Minibinder substitutions against a Plasmodiophora brassicae ubiquitin-like domain-containing protein

The binder, a 91-residue miniprotein, covered an exposed strand edge on a ubiquitin-like domain-containing protein from Plasmodiophora brassicae, along with the adjoining sheet face, the end of a helix and part of the C-terminal loop. All structures and binding outcomes here came from prediction, and none was measured.

Target sequence: MGGRGEYLRLKRQKTTVFVHADPEDTIRTVKERLGEAIGVTPEDIRVHRSLDEGNPPLDESLSLVELSIANDVELYFALKIKPDKPPEETGEEAEEETEETWEKPVAELISFGEQLSSST

Starting binder: GTIRIYAKNNGSLPPEEEDDDDDIVFIMVAAFADDKELKKKVLKEIKADALAYKKEEIIVYTDNPEILEELKDAGFVIDEDGNAVLTLPKQ

Co-folded model of the target and the binder:
């Protein structure tokens, strides 16, 4: 009976992933399902409510209902940038922990319903 | 222009660039529930997006026979490589 057709649209660049999610599912669960589809560990995924600069990733311990995320909502995801380990580096800068680099959330295909009406 | 869908998880991101096709759109479905009505609803939305993006075809890459049957019921035609293809009406 899937009643409400519970799912989200997760967008990144030219990709849209439709992910099954119920209101009680957490962002962690969403990341696990997304990661299984694209072959990425959930730890390398951040989910964002918007593409605004500085918008923090959603707390993965929170559920969709706690975040007031309705069915068929458009969210965005970004992946961790894995460093290439060159055989040698110039300069012995303090090697920071390597996992702090994330791509910016970017989506090229946003909901057309609102975008098409933006022409003068 | 073509929408390419990876209907079954194959453990990899879609190719980041198909250098030969500027209008490629990648849509994936993470269907963790065996809810046929949900799948039909999502497919309807994918068709609507493809028409809004002015795409000419939807191609689904899957080897799952149950999904292929569902796609055939939705009007897709299986090509020589075993992929399901839906030709969209031209505007």
């Amino acid at each position: 009976m899937g009643g409400r057709g519970e799912y989200l649209r997760l967008k990144r660049q030219k990709t849209t992933v439709f992910v099954h999610a119920d209101p009680e599912d957490t962002i962690r669960t969403v990341k696990e399902r997304l990661g299984e589809a694209i072959g990425v560990t959930p730890e390398d995924i951040r989910v964002h409510r918007s593409l605004d600069e500085g918008n923090p990733p959603l707390d993965e311990s929170l559920s969709l209902v706690e975040l007031s995320i309705a069915n068929d909502v458009e969210l965005y995801f970004a992946l961790k940038i894995k460093p290439d380990k060159p055989p040698e580096e110039t300069g012995e800068e303090a090697e920071e922990e390597t996992e702090e680099t994330w791509e910016k959330p970017v989506a090229e295909l946003i909901s057309f319903g609102e975008q098409l009406s933006s022409s003068t | 222009g073509t929408i390419r869908i990876y209907a079954k998880n194959n453990g990899s991101l879609p190719p980041e660039e198909e250098d030969d096709d500027d209008d490629i759109v990648f849509i994936m479905v993470a269907a963790f529930a065996d809810d046929k009505e949900l799948k039909k609803k999502v497919l309807k939305e994918i068709k609507a997006d493809a028409l809004a993006y002015k795409k000419e075809e939807i191609i689904v890459y899957t080897d799952n026979p149950e999904i292929l049957e569902e796609l055939k019921d939705a009007g897709f035609v299986i090509d020589e490589d075993g992929n399901a293809v839906l030709t969209l009406p031209k505007q």

In the starting model, the binder's second strand paired backbone to backbone with the target: F26 with target K14 and T16, and M28 with target T16 and F18. Its second helix lay across target Y7, R9 and F18, and its loop residue L13 held target I38. Each candidate was compared with the parent sequence, meaning the best design up to that point.

T2H was assessed, and the binder was predicted to outperform the starting design. T2, in the N-terminal loop, had made no steady contact, whereas the larger histidine rested against target A37. The pose also shifted. Binder L13 let go of target I38, A52 reached target I110, and the strand pairing slid by a residue, so that V25 and I27 took over the backbone partners of F26 and M28. The gain may have owed as much to this rearrangement as to the histidine's own contact. T2H entered the parent sequence.

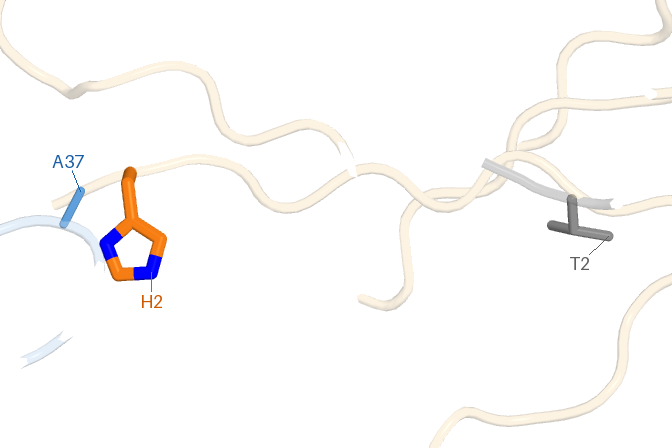
Close-up of T2H with target A37, the old binder laid onto the new pose, showing the old side chain in gray, the new one in orange and the target in blue. The close-ups each come from a single predicted structure, whose polar contacts are dashed; only those that persist from model to model count as bonds in the text.

Following D21E, the modelled complex was about equally stable. This binder loop residue hydrogen-bonded to target K14 through its backbone before and after, which probably made the length of the acidic side chain unimportant. D21 stayed.

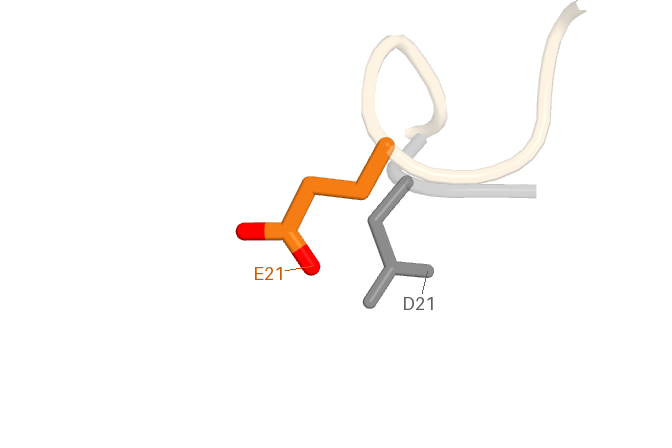
Close-up of D21E, with no target residue near enough to be drawn.

The V25T form of the binder was predicted to grip the target less tightly. V25 had paired with target K14 and T16 and lain against T15, but threonine only grazed K14. The pose moved, and binder F26 reclaimed the pairing it had held at the start. Threonine has nearly the shape of valine, so trading a methyl for a hydroxyl may have removed nonpolar contact that held the strand in register. V25 was kept.

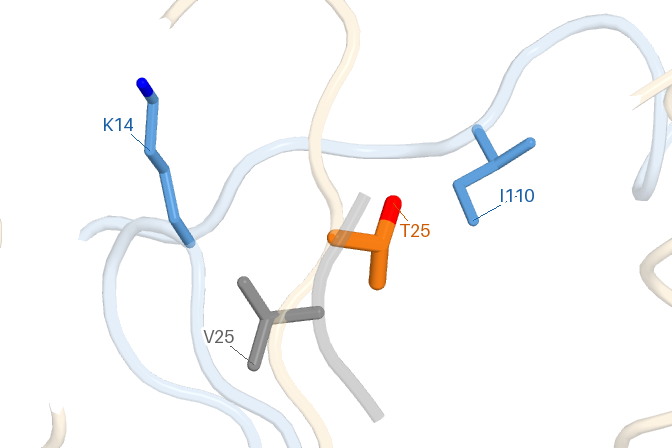
Close-up of V25T with target K14 and I110, the old binder laid onto the new pose.

With I27L, predicted binding was essentially unaffected. Leucine preserved this strand position's backbone bonds to target T16 and F18 and its packing against T15 and V17, suggesting that either isomer could fill the space. Binder H2 added a hydrogen bond to the backbone of target A37 without evident benefit. The parent sequence kept I27.

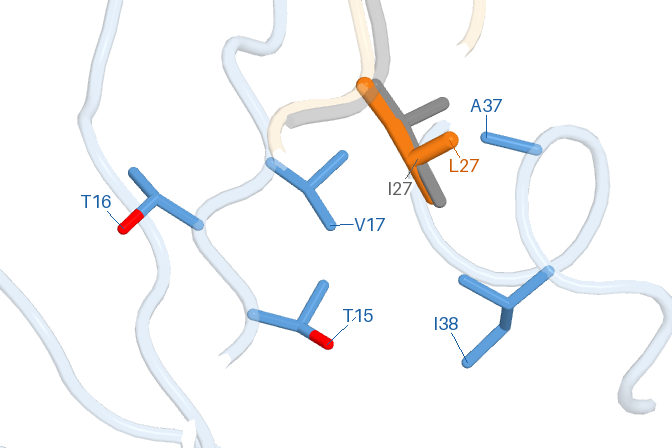
Close-up of I27L with target T15, T16, V17, A37 and I38.

The V29S variant showed better predicted binding. In the loop just past the binder's pairing strand, serine made the same backbone bond to target F18 and the same contact with V19 as valine had, so the contacts did not explain the gain. A small hydroxyl-bearing side chain may suit the end of a strand pairing, where backbone groups lie exposed. V29S was carried forward.

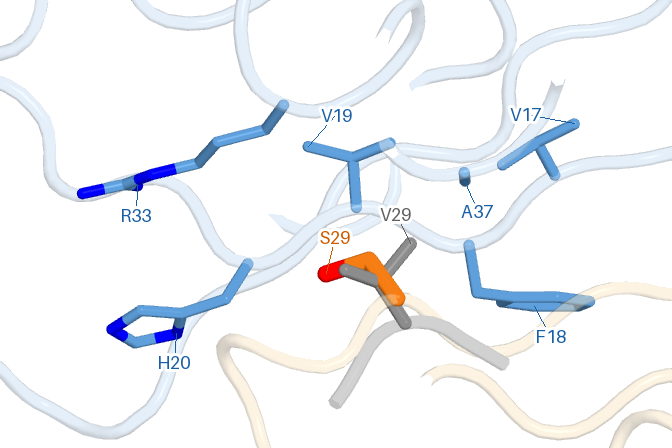
Close-up of V29S with target V17, F18, V19, H20, R33 and A37.

Assessed together, D23T/S29V gave a binder predicted to underperform the parent sequence. Binder loop position 23 only brushed target K14 with either side chain, and the restored valine kept the contacts with target F18 and V19. Undoing the earlier serine gain could account for the result, although D23T may have contributed. Neither substitution was kept.

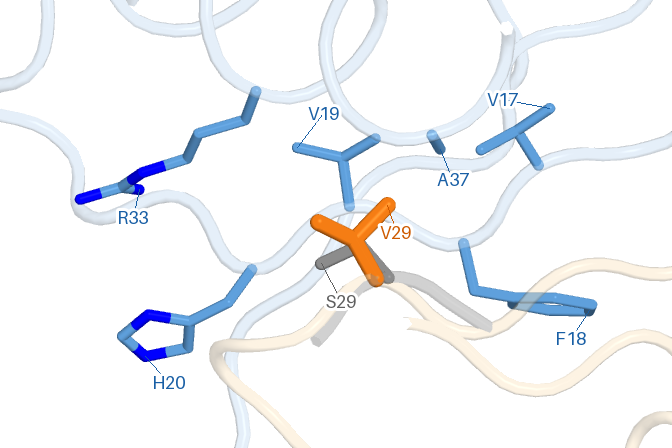
Close-up of S29V with target V17, F18, V19, H20, R33 and A37.

Following D23G/F32Y, the modelled complex was far less stable. Glycine stayed at the margin of target K14. In the binder's first helix, tyrosine retained the phenylalanine's packing against target Y7, F18, V19 and H20 and added hydrogen bonds to the backbone of E6, Y7, V19 and H20. Elsewhere, binder A52 lost target I110, and Y53 lost its bond to the backbone of target E108. Burying a hydroxyl can be costly and glycine can loosen a loop, but the pair did not reveal which mattered. The candidate was dropped.

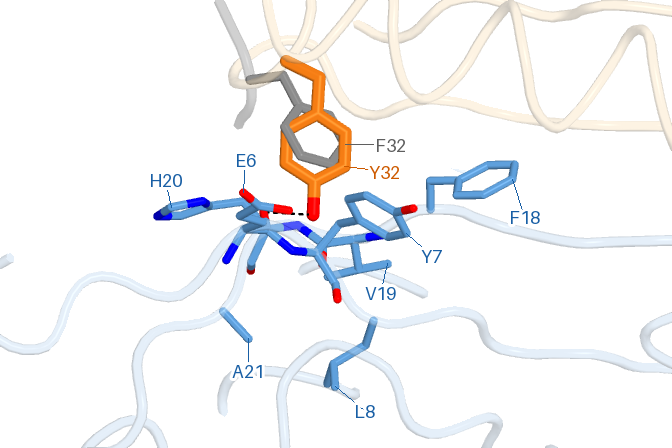
Close-up of F32Y with target E6, Y7, L8, F18, V19, H20 and A21.

The D21Q form was expected to grip the target about as tightly as the parent sequence. Both aspartate and glutamine made only glancing contact with target K14 in this comparison. Taken with D21E, this suggested that neither charge nor length mattered much here. D21 again stayed.

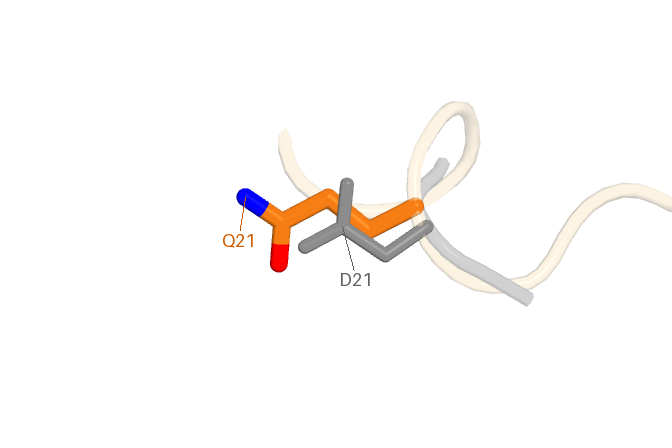
Close-up of D21Q, with no target residue near enough to be drawn.

With S29A, predicted binding suffered badly. Alanine still bonded to the backbone of target F18 and touched V19, but the pose shifted. Binder L13 returned to target I38, while I24 lost target K14, A52 lost target I110 and Y53 lost its hydrogen bond to target K11. Since serine did better than both the larger valine and the smaller alanine, its hydroxyl seemed the likeliest source of the advantage. S29 remained.

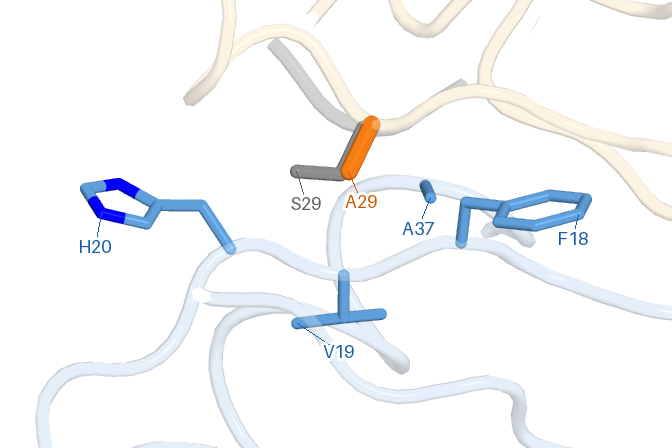
Close-up of S29A with target F18, V19, H20 and A37.

The I46V variant showed roughly unchanged predicted binding. From the binder's second helix, either side chain reached the ring of target F18, so the extra carbon of isoleucine appeared dispensable. The parent sequence kept I46.

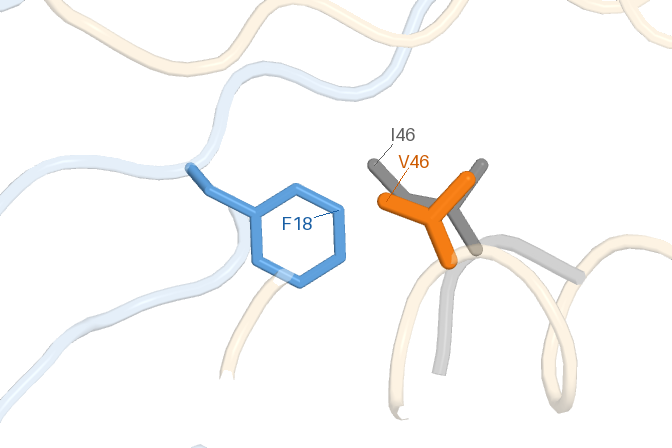
Close-up of I46V with target F18.

When I27V was assessed, the binder was predicted to underperform the parent sequence. Valine kept the pairing with target T16 and F18 and the contact with V17, yet binder I24, A52 and Y53 lost contacts with target K14, I110 and E108, respectively. The same shortening had been tolerated at position 46. Here, where leucine had matched isoleucine, side-chain volume probably helped seat the strand. I27 was retained.

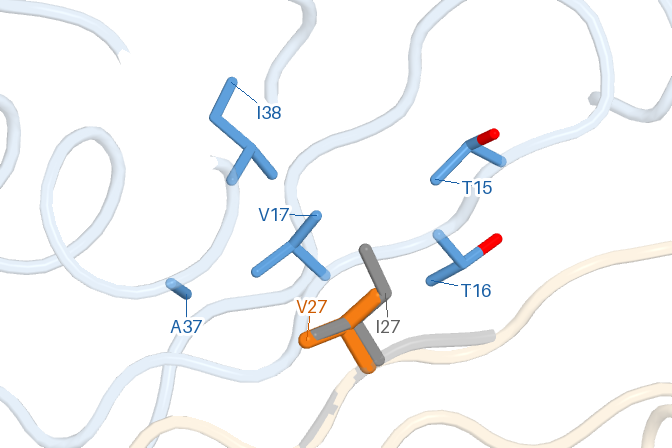
Close-up of I27V with target T15, T16, V17, A37 and I38.

Following D20N/I24Q, the modelled complex was more stable. Binder loop position 20 had no steady contact before or after. At the start of the pairing strand, glutamine lay along target K14 as isoleucine had, and its amide added a hydrogen bond to target E108. An unfavorable approach between binder E45 and target D72 also disappeared in this model. The new bond was a plausible cause, though removing a charge from the very acidic binder loop could also have helped. Both substitutions joined the parent sequence.

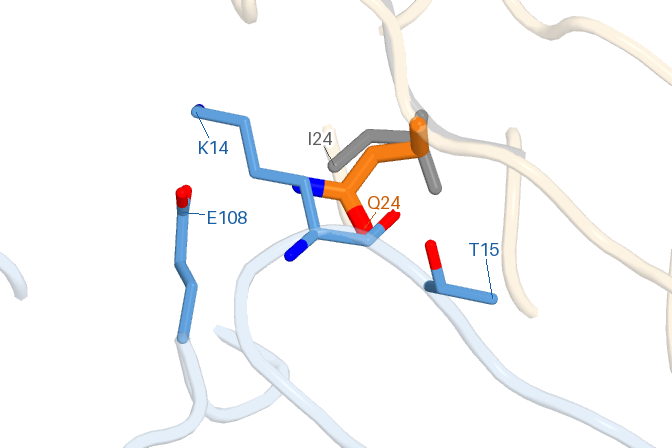
Close-up of I24Q with target K14, T15 and E108.

The F32I/E37D form was predicted to grip the target more tightly. Isoleucine kept contact with target F18, V19 and H20 but gave up Y7, which binder L38 now packed against. Binder S29 gained a hydrogen bond to the backbone of target H20. Position 37, in the binder's second helix, had no steady contact with either acid. A more compact residue at 32 may have let its neighbors settle closer, but neither substitution was tested alone. Both were carried forward.

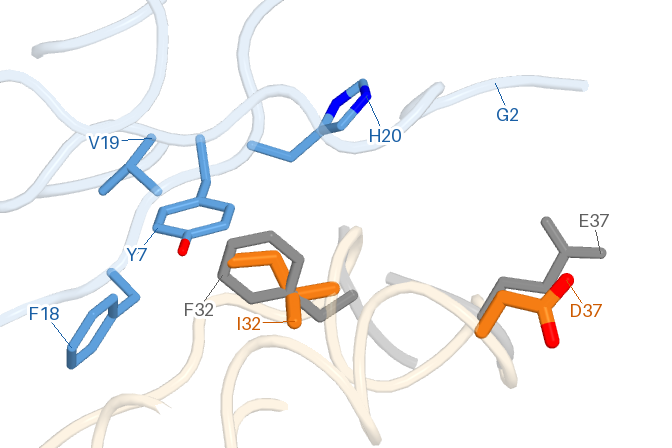
Close-up of F32I/E37D with target G2, Y7, F18, V19 and H20.

With D23F/K54T, predicted binding fell sharply. Phenylalanine, like aspartate, hardly met target K14, and threonine gave up binder K54's faint contact with target E114. Binder Q24 and F26 picked up target L109, but Q24 lost its bond to target E108, and S29 lost its hold on target V19 and H20. The damage thus appeared to be indirect and could not be assigned to either substitution. The parent sequence was unchanged.

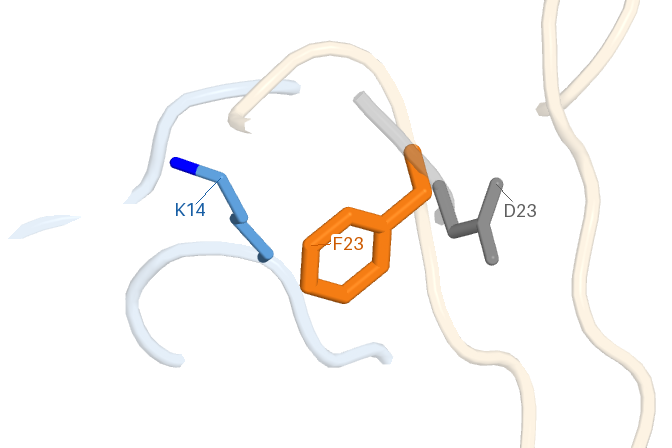
Close-up of D23F with target K14.

The Y53K variant showed poorer predicted binding. From the binder's second helix, tyrosine had hydrogen-bonded to target K11 and the backbone of E108 while packing against E108 and I110. Lysine replaced all this with a salt bridge to E108, and binder Q24 lost target K14 and E108. Even with a new salt bridge between binder D49 and target K11, charge pairing apparently could not replace a ring that supplied both packing and hydrogen bonds. Y53 stayed.

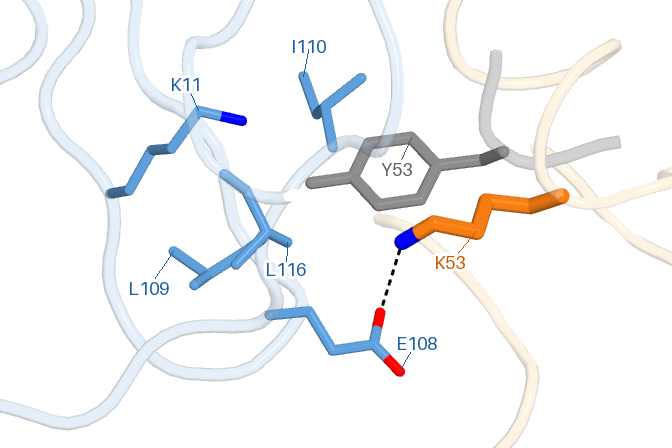
Close-up of Y53K with target K11, E108, L109, I110 and L116.

Assessed as a pair, K41N/D49Y gave a binder predicted to perform like the parent sequence. Both sat in the binder's second helix. Asparagine gave up most of the lysine's contact with target Y7. Tyrosine exchanged the aspartate's salt bridge with target R9 for packing against R9, F18 and E74 and a hydrogen bond to E74, while still touching I110. Gains and losses may have cancelled, and neither substitution was adopted.

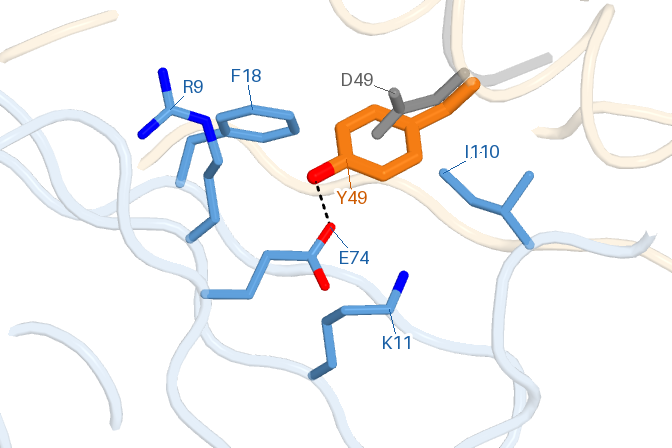
Close-up of D49Y with target R9, K11, F18, E74 and I110.

The best design overall was T2H/D20N/I24Q/V29S/F32I/E37D. It was predicted to bind far better than the starting design, with a confidently modelled interface, although binder E45 again lay close to target D72.

Final binder: GHIRIYAKNNGSLPPEEEDNDDDQVFIMSAAIADDKDLKKKVLKEIKADALAYKKEEIIVYTDNPEILEELKDAGFVIDEDGNAVLTLPKQ

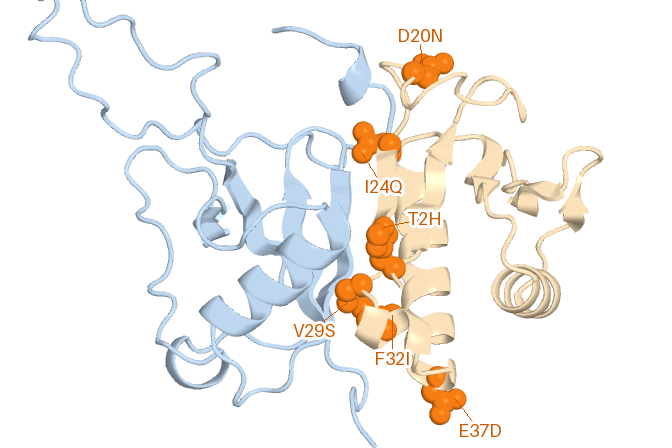
The whole final complex, with the target in pale blue, the binder in pale orange and the side chains that differ from the start as orange spheres.

The predictions favored a binder that paired with the target's backbone at K14, T16 and F18. On the binder, that meant valine at 25, isoleucine or leucine at 27 and serine at 29, with histidine at 2 beside target A37. Nonpolar residues at 32, 38, 42 and 46 covered the patch around target Y7 and F18, and E45 and D49 paired with target R9. Tyrosine at 53 tied target K11 to the C-terminal loop, where glutamine at 24 also bonded to target E108. Q24 and I32 were favored only alongside their partner substitutions, and positions 21 and 46 tolerated the modest changes tried.

The predictions argued against threonine at binder position 25, valine at 27, alanine or valine at 29, and lysine at 53. Every candidate that replaced D23, including the one with tyrosine at 32, also fared worse, though none isolated the cause. Added local contacts were a poor guide when the strand pairing or the hold on target E108 and I110 slipped.